Client: The target is a C-type lectin domain-containing protein from Anura: MGIFSHVCIFPPRAIAFHVCMLLGHGAISSPLSAQVRSSCPNGWFFYKANCYGYFRYPLSWSEAEYDCQAYGHGAHLASILDSAEADIIASHIAAYQTNQPVWIGLHDPEQNGRWKWNDGSMYNYRSWLPGQPDNSNSAEYCGEMSCRERFLKWNDSNCKAAKQYVCKFKP

The starting minibinder is: MTLKEKIEELLEEFEKELPKLKDNEALKRFFRKIILYLRYVLENGDEQDKEQVRRFAERVLRDYKEGRLKPDSLDQ

Modelled complex:
């Protein structure tokens, strides 16, 4: 069940999605957008005082966290703390039409069923897929956004699996 | 130097270092993954993909050469 629960069906490539990416999610030239871009790394998006970066080369959860930490003090795999933040992140990722799950900063470091955000944020908002986390194979202690439900829902997964990821930090 | 040329230079550096890691399988797997991604973005990545992989690879190589790369933390 594990590997197949992470496989997602994606539509064929469409030129319309490329235009949507350029118009809806790219940096838009304006006085405010220019100021926001100077605060975030190139190609990242800004939401409520945080910068978010989406990375399409797959890494294990720990390797992804290592990469995220290079972007600044307090930079980590992204926490998702409410539905509005979830919507913004999911919309950005869904525009790429990826069929793979995406690492976020959710993990169970003590392997006792108590999930935490690696950036230290309070774990109050919950958005697990139905029946998750299920700790399939007794080795799933890291959290991912599932492309099922348009990246709005979470699944647990083996931390050593290589996945795309989202970084978050406050500039 | 162009972004493509920087990626090609990094690729050569990682390929030179890989055989020197023969007793560290975790680090060898990590370097092989980076080599794969450097090659992939040359052929298939957009400019953001290329810049992200270039930055990541440069940091890994720098940390490795300066003795700061800790394979155990990457194998959690």

Consultant: All structures and binding effects here are computed, not measured, and may be mistaken.

Client: Binder Tyr37 touches target Tyr57 and hydrogen-bonds to the Pro58 backbone, while binder Leu69 touches target Tyr66. Does Y37Q+L69F improve predicted recognition?

Consultant: No, predicted recognition worsens greatly. Gln37 keeps target Tyr57 but loses Pro58, Phe69 still meets target Tyr66, and the binder shifts. The lost backbone bond may matter, though either change could be responsible.

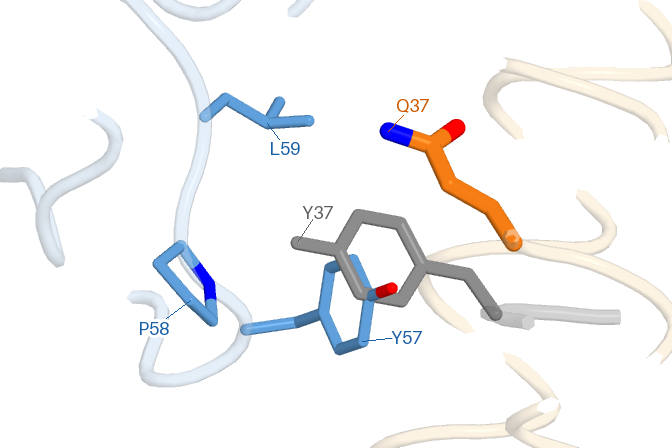
Y37Q beside target Tyr57, Pro58 and Leu59, with the old side chain gray, the new one orange and target residues blue. In every panel, a dashed line is a polar contact in that particular model; the description keeps to bonds found in a majority of the models.

Client: Phe56, in the binder's third helix, lies against target Tyr57, Leu59, Tyr66 and Asp67. Is F56L predicted to be the better binder?

Consultant: Yes, predicted better, and it becomes the parent. Leu56 keeps those partners except Leu59, while binder Phe30 now reaches target Leu59 and Tyr66. A smaller hydrophobic side chain probably lets its neighbor settle closer.

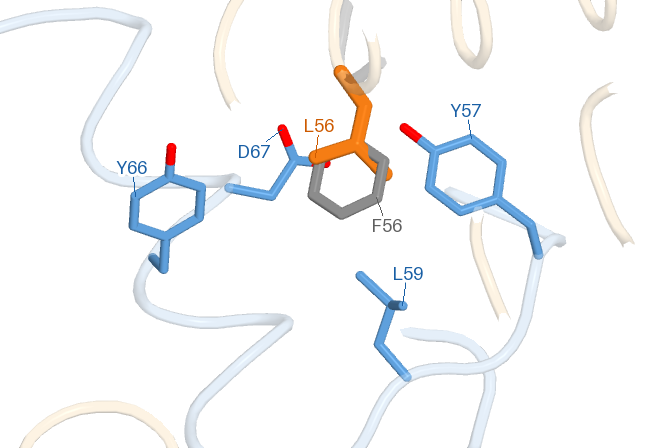
F56L among target Tyr57, Leu59, Tyr66 and Asp67.

Client: Binder loop residue Leu74 rests on target Glu63 and Tyr66. Tell me if L74F compromises binding.

Consultant: No, predicted binding is intact, but no better, so the parent stays. Phe74 touches the same pair, suggesting that extra bulk adds little.

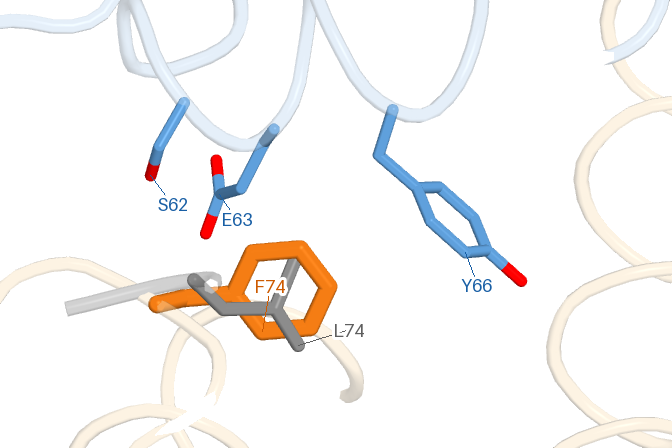
L74F near target Ser62, Glu63 and Tyr66.

Client: Asp49, in the binder's third helix, forms a salt bridge with target Arg56. Would D49T be worth keeping?

Consultant: Not especially; modelled binding barely changes. Thr49 hydrogen-bonds to that arginine instead, which may suffice while binder Asp46 still pairs with its charge.

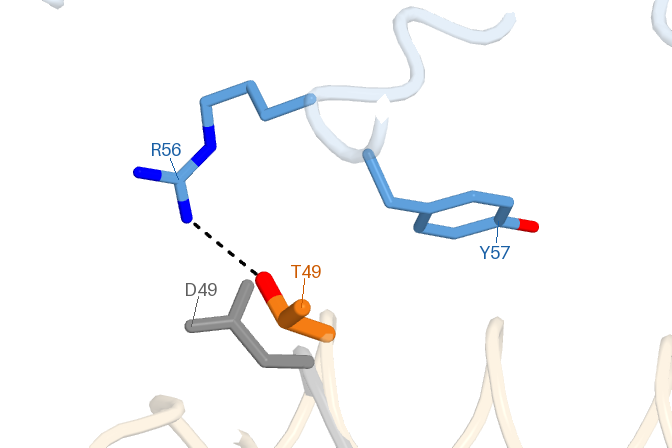
D49T beside target Arg56 and Tyr57.

Client: Phe30, in the binder's second helix, contacts target Leu59, Glu63 and Tyr66. Binder Gln52 meets target Phe55 and Tyr57, its backbone hydrogen-bonding to the latter. Would F30W+Q52S be a step backward?

Consultant: Yes, predicted binding worsens sharply. Trp30 loses target Leu59, and Ser52 loses target Phe55 and the hydrogen bond. Tryptophan may be too bulky, serine too short, or both.

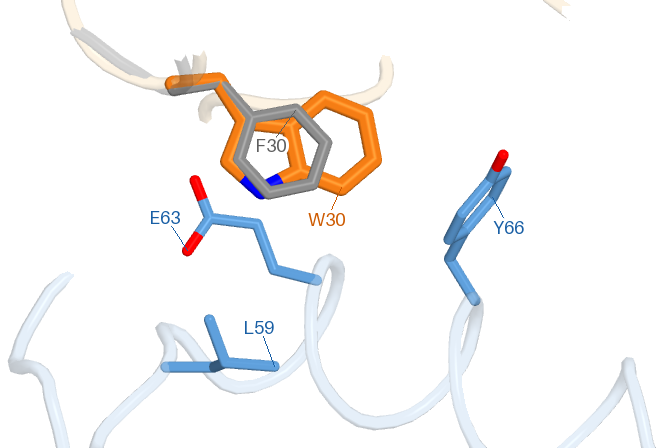
F30W near target Leu59, Glu63 and Tyr66, with the parent laid onto the new pose.

Client: Does F30L alone, replacing that ring against target Leu59, Glu63 and Tyr66, bind more tightly than the parent?

Consultant: No, computed binding is essentially unchanged. Leu30 retains only target Glu63, so the contacts don't explain the tolerance. Phe30 stays.

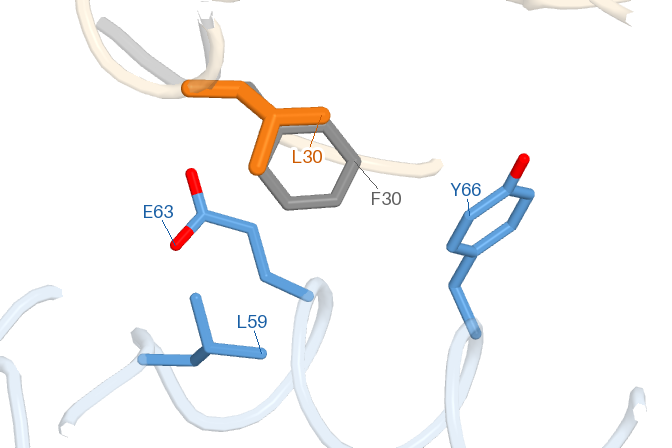
F30L beside target Leu59, Glu63 and Tyr66.

Client: Arg59, in the binder's third helix, touches target Tyr66 and Ala70 and hydrogen-bonds to the Tyr66 backbone. Does R59T improve recognition?

Consultant: No; predicted recognition is unaffected. Thr59 touches both residues without that bond, which therefore seems dispensable, although binder Gln52 gains one to the target's Tyr54 backbone.

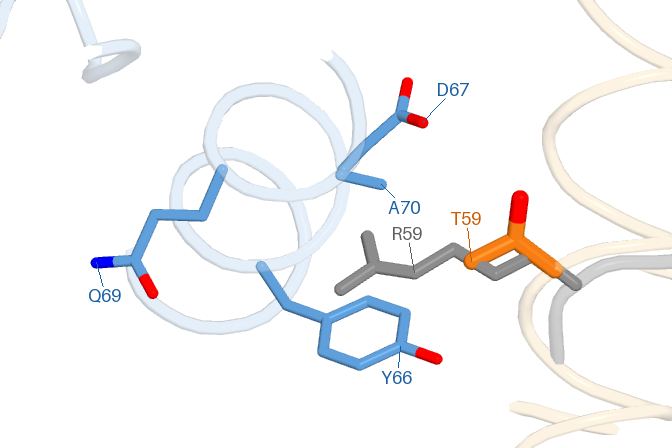
R59T near target Tyr66 and Ala70.

Client: Binder loop residue Leu69 leans on target Tyr66. Is L69A predicted to be the better binder?

Consultant: No, predicted worse. Ala69 makes no lasting target contact, and the binder shifts. Alanine is probably too short to brace the loop against the ring.

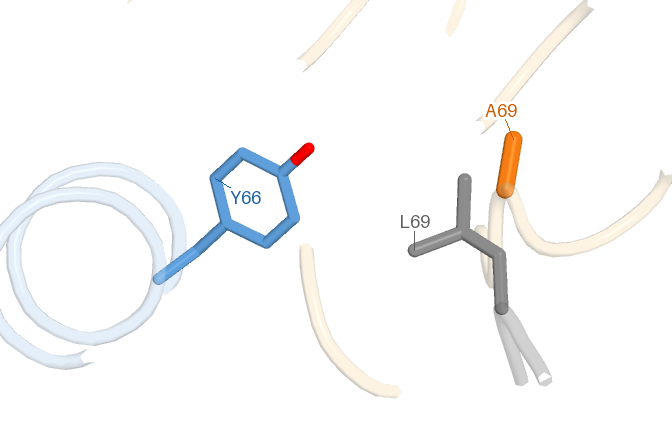
L69A beside target Tyr66.

Client: Binder Arg55 touches and hydrogen-bonds to target Tyr71, and binder Arg59, a turn along, meets target Tyr66 and Ala70. Tell me if R55H+R59H compromises binding.

Consultant: It doesn't; it strengthens predicted binding, and this design becomes the parent. His55 lies against target Ala70 and Tyr71, while His59 touches target Ala70 and bonds through its own backbone to target Tyr66. Binder Gln48 and Gln52 regain hydrogen bonds to the target backbone. Compact rings may fit here better than long, flexible arginines, but neither change can take sole credit.

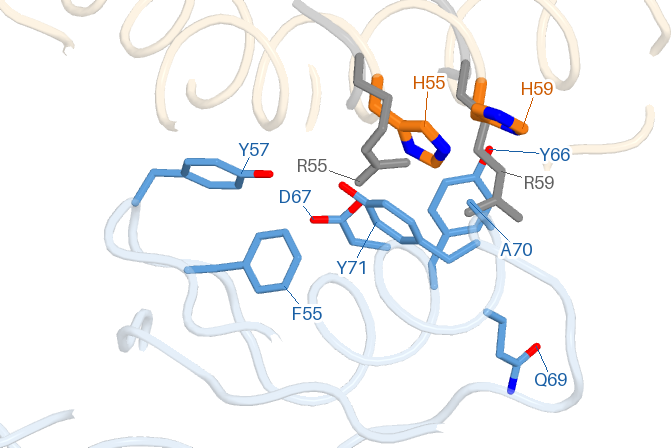
R55H+R59H near target Tyr66, Ala70 and Tyr71.

Client: Lys33, in the binder's second helix, touches target Leu59 and forms a salt bridge with Glu63. Binder His55 covers target Ala70 and Tyr71. Would K33A+H55F be worth keeping?

Consultant: No, predicted binding declines steeply. The binder docks differently, with Ala33 against target Asp87 and Phe55 lacking a stable partner. Losing the charge pair may unseat it, though the new ring could contribute.

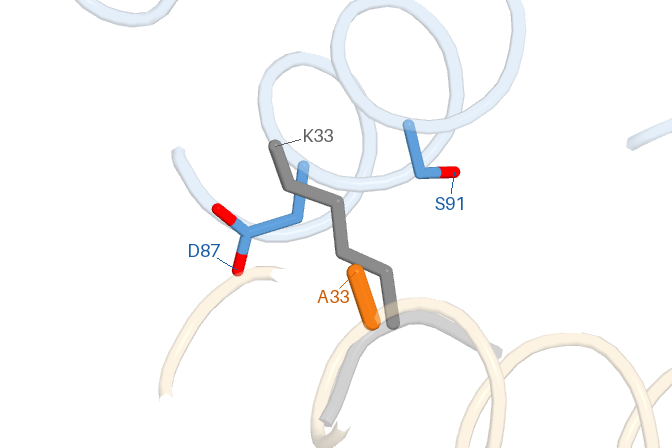
K33A near target Asp87 and Ser91, with the parent laid onto the new pose.

Client: Binder Leu56 nestles among target Tyr57, Tyr66 and Asp67, while binder loop residue Ser73 grazes target Ser62. Would L56D+S73K be a step backward?

Consultant: Yes, expected binding worsens greatly, and no reliable bound arrangement emerges. Burying a carboxylate beside target Asp67 is a plausible cause, but an effect of Lys73 can't be excluded.

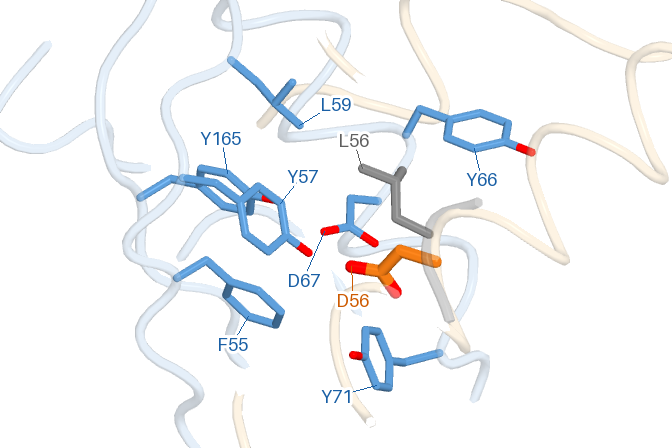
L56D among target Tyr57, Tyr66 and Asp67, with the variant laid onto the parent's pose.

Client: Binder Phe30 spans target Leu59, Glu63 and Tyr66, and binder Val53 touches target Tyr57. Does F30R+V53I bind more tightly than the parent?

Consultant: No; predicted binding is much weaker. Arg30 only brushes target Glu63 and Tyr66, while Ile53 still meets target Tyr57. The patch may need hydrophobic cover more than a partner for its glutamate, though isoleucine's bulk could also hurt.

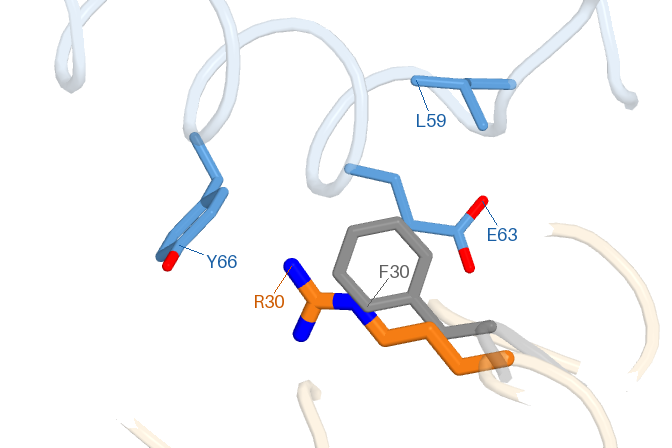
F30R beside target Leu59, Glu63 and Tyr66.

Client: Binder Leu56 contacts target Tyr57, Tyr66 and Asp67, and binder Leu74 now touches only target Glu63. Does L56R+L74I improve recognition?

Consultant: No, modelled recognition worsens severely. Arg56 trades target Tyr66 for Leu59, Ile74 touches target Glu63 and Tyr66, and binder Phe30 loses its packing. Arginine may crowd that ring out, and binder Asp75 nearing target Glu63 may add repulsion.

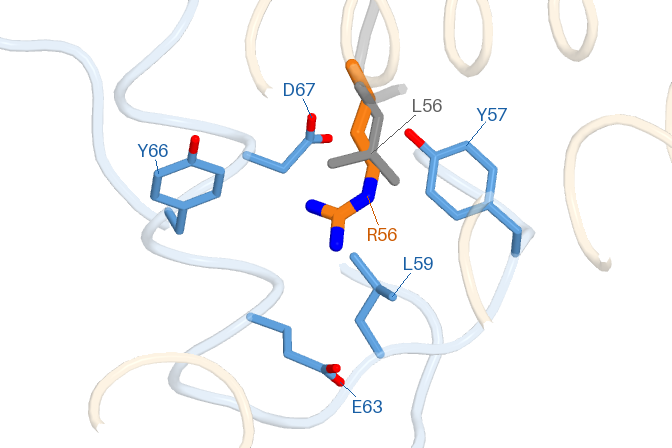
L56R among target Tyr57, Leu59, Tyr66 and Asp67.

Client: Take L56H alone, at that same site between target Tyr57, Tyr66 and Asp67. Is it predicted to be the better binder?

Consultant: No, predicted worse. His56 keeps those partners and even hydrogen-bonds to Asp67, but binder Phe30 loses target Leu59, and binder His59 and Val60 lose their backbone bonds to target Tyr66. The site seems to prefer a compact, nonpolar side chain.

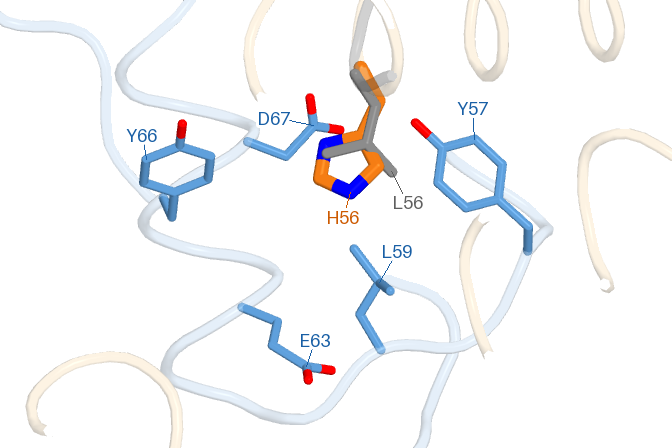
L56H among target Tyr57, Tyr66 and Asp67.

Client: Binder Gln52 touches target Phe55 and hydrogen-bonds with Tyr54 and Tyr57. Binder His59 engages target Tyr66 and Ala70. Tell me if Q52F+H59V compromises binding.

Consultant: Yes, predicted binding is badly compromised, and the binder can't be placed with confidence. Phenylalanine cannot make glutamine's side-chain bond to the target backbone, which may matter, but valine may share the blame.

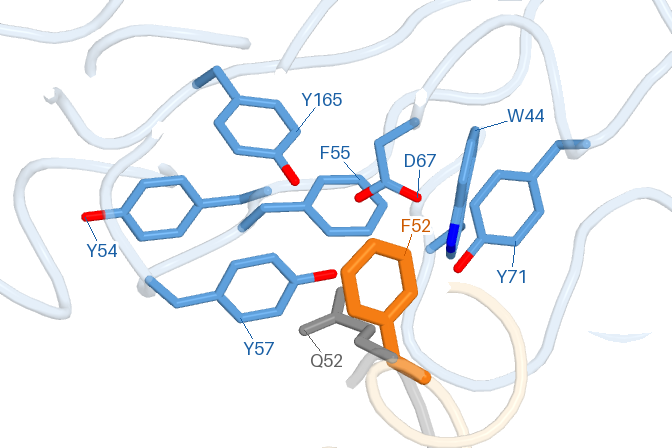
Q52F near target Tyr54, Phe55 and Tyr57, with the variant laid onto the parent's pose.

Client: The binder's terminal Gln76 skims target Ser62, Cys159 and Lys160. Would Q76R be worth keeping?

Consultant: Not especially; predicted binding hardly moves. Arg76 skims the same residues, probably too loosely to matter.

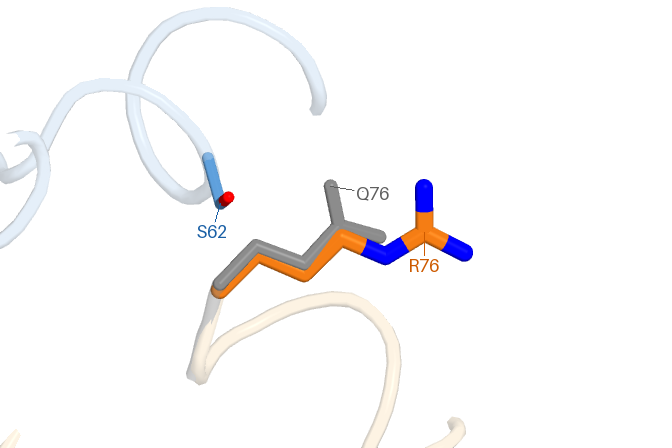
Q76R near target Ser62.

Client: Binder Val53 sits against target Tyr57, and binder His59 meets target Tyr66 and Ala70. Would V53W+H59V be a step backward?

Consultant: Yes, computed binding worsens greatly. Trp53 keeps target Tyr57, and Val59 keeps target Ala70 but loses the Tyr66 bond. Binder Tyr37 and Gln52 lose hydrogen bonds to target Pro58 and Tyr57, respectively. Tryptophan may wedge the surfaces apart, although valine's effect isn't isolated.

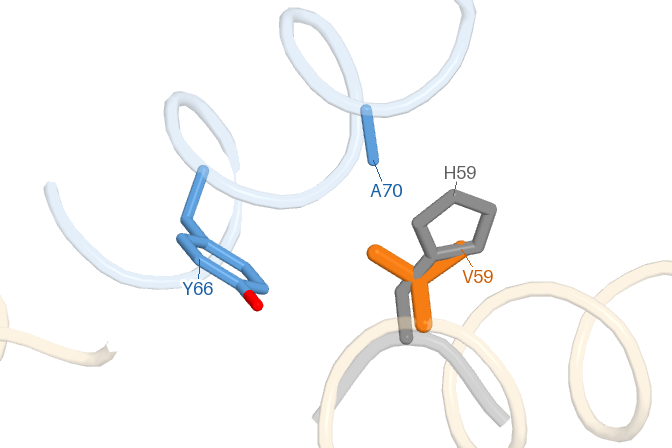
H59V beside target Tyr66 and Ala70.

Client: Which design comes out best overall?

Consultant: F56L+R55H+R59H, which has a confidently modelled interface and is predicted to bind far better than the start: MTLKEKIEELLEEFEKELPKLKDNEALKRFFRKIILYLRYVLENGDEQDKEQVRHLAEHVLRDYKEGRLKPDSLDQ

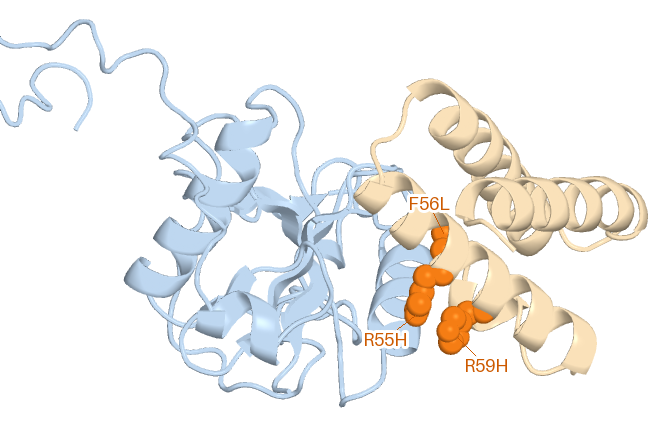
The final complex, with the target pale blue, the binder pale orange and the F56L+R55H+R59H side chains as orange spheres.

Client: What does this target want from a binder?

Consultant: The predictions favor snug hydrophobic cover around target Tyr57, Leu59 and Tyr66. On the binder, that means leucine at 56, phenylalanine or leucine at 30, and leucine's reach at 69. They also favor histidines together at 55 and 59, against target Ala70 and its neighboring tyrosines.

They support keeping binder Lys33 for its salt bridge, Tyr37 and Gln52 for their bonds to the target backbone, and the small Val53, though that evidence comes only from paired changes. Binder positions 49, 74 and 76 tolerate the changes tried without gaining anything.

They argue against charged or polar side chains at 56, against shortening 69 and, less certainly, against arginine or tryptophan at 30 and extra bulk at 53.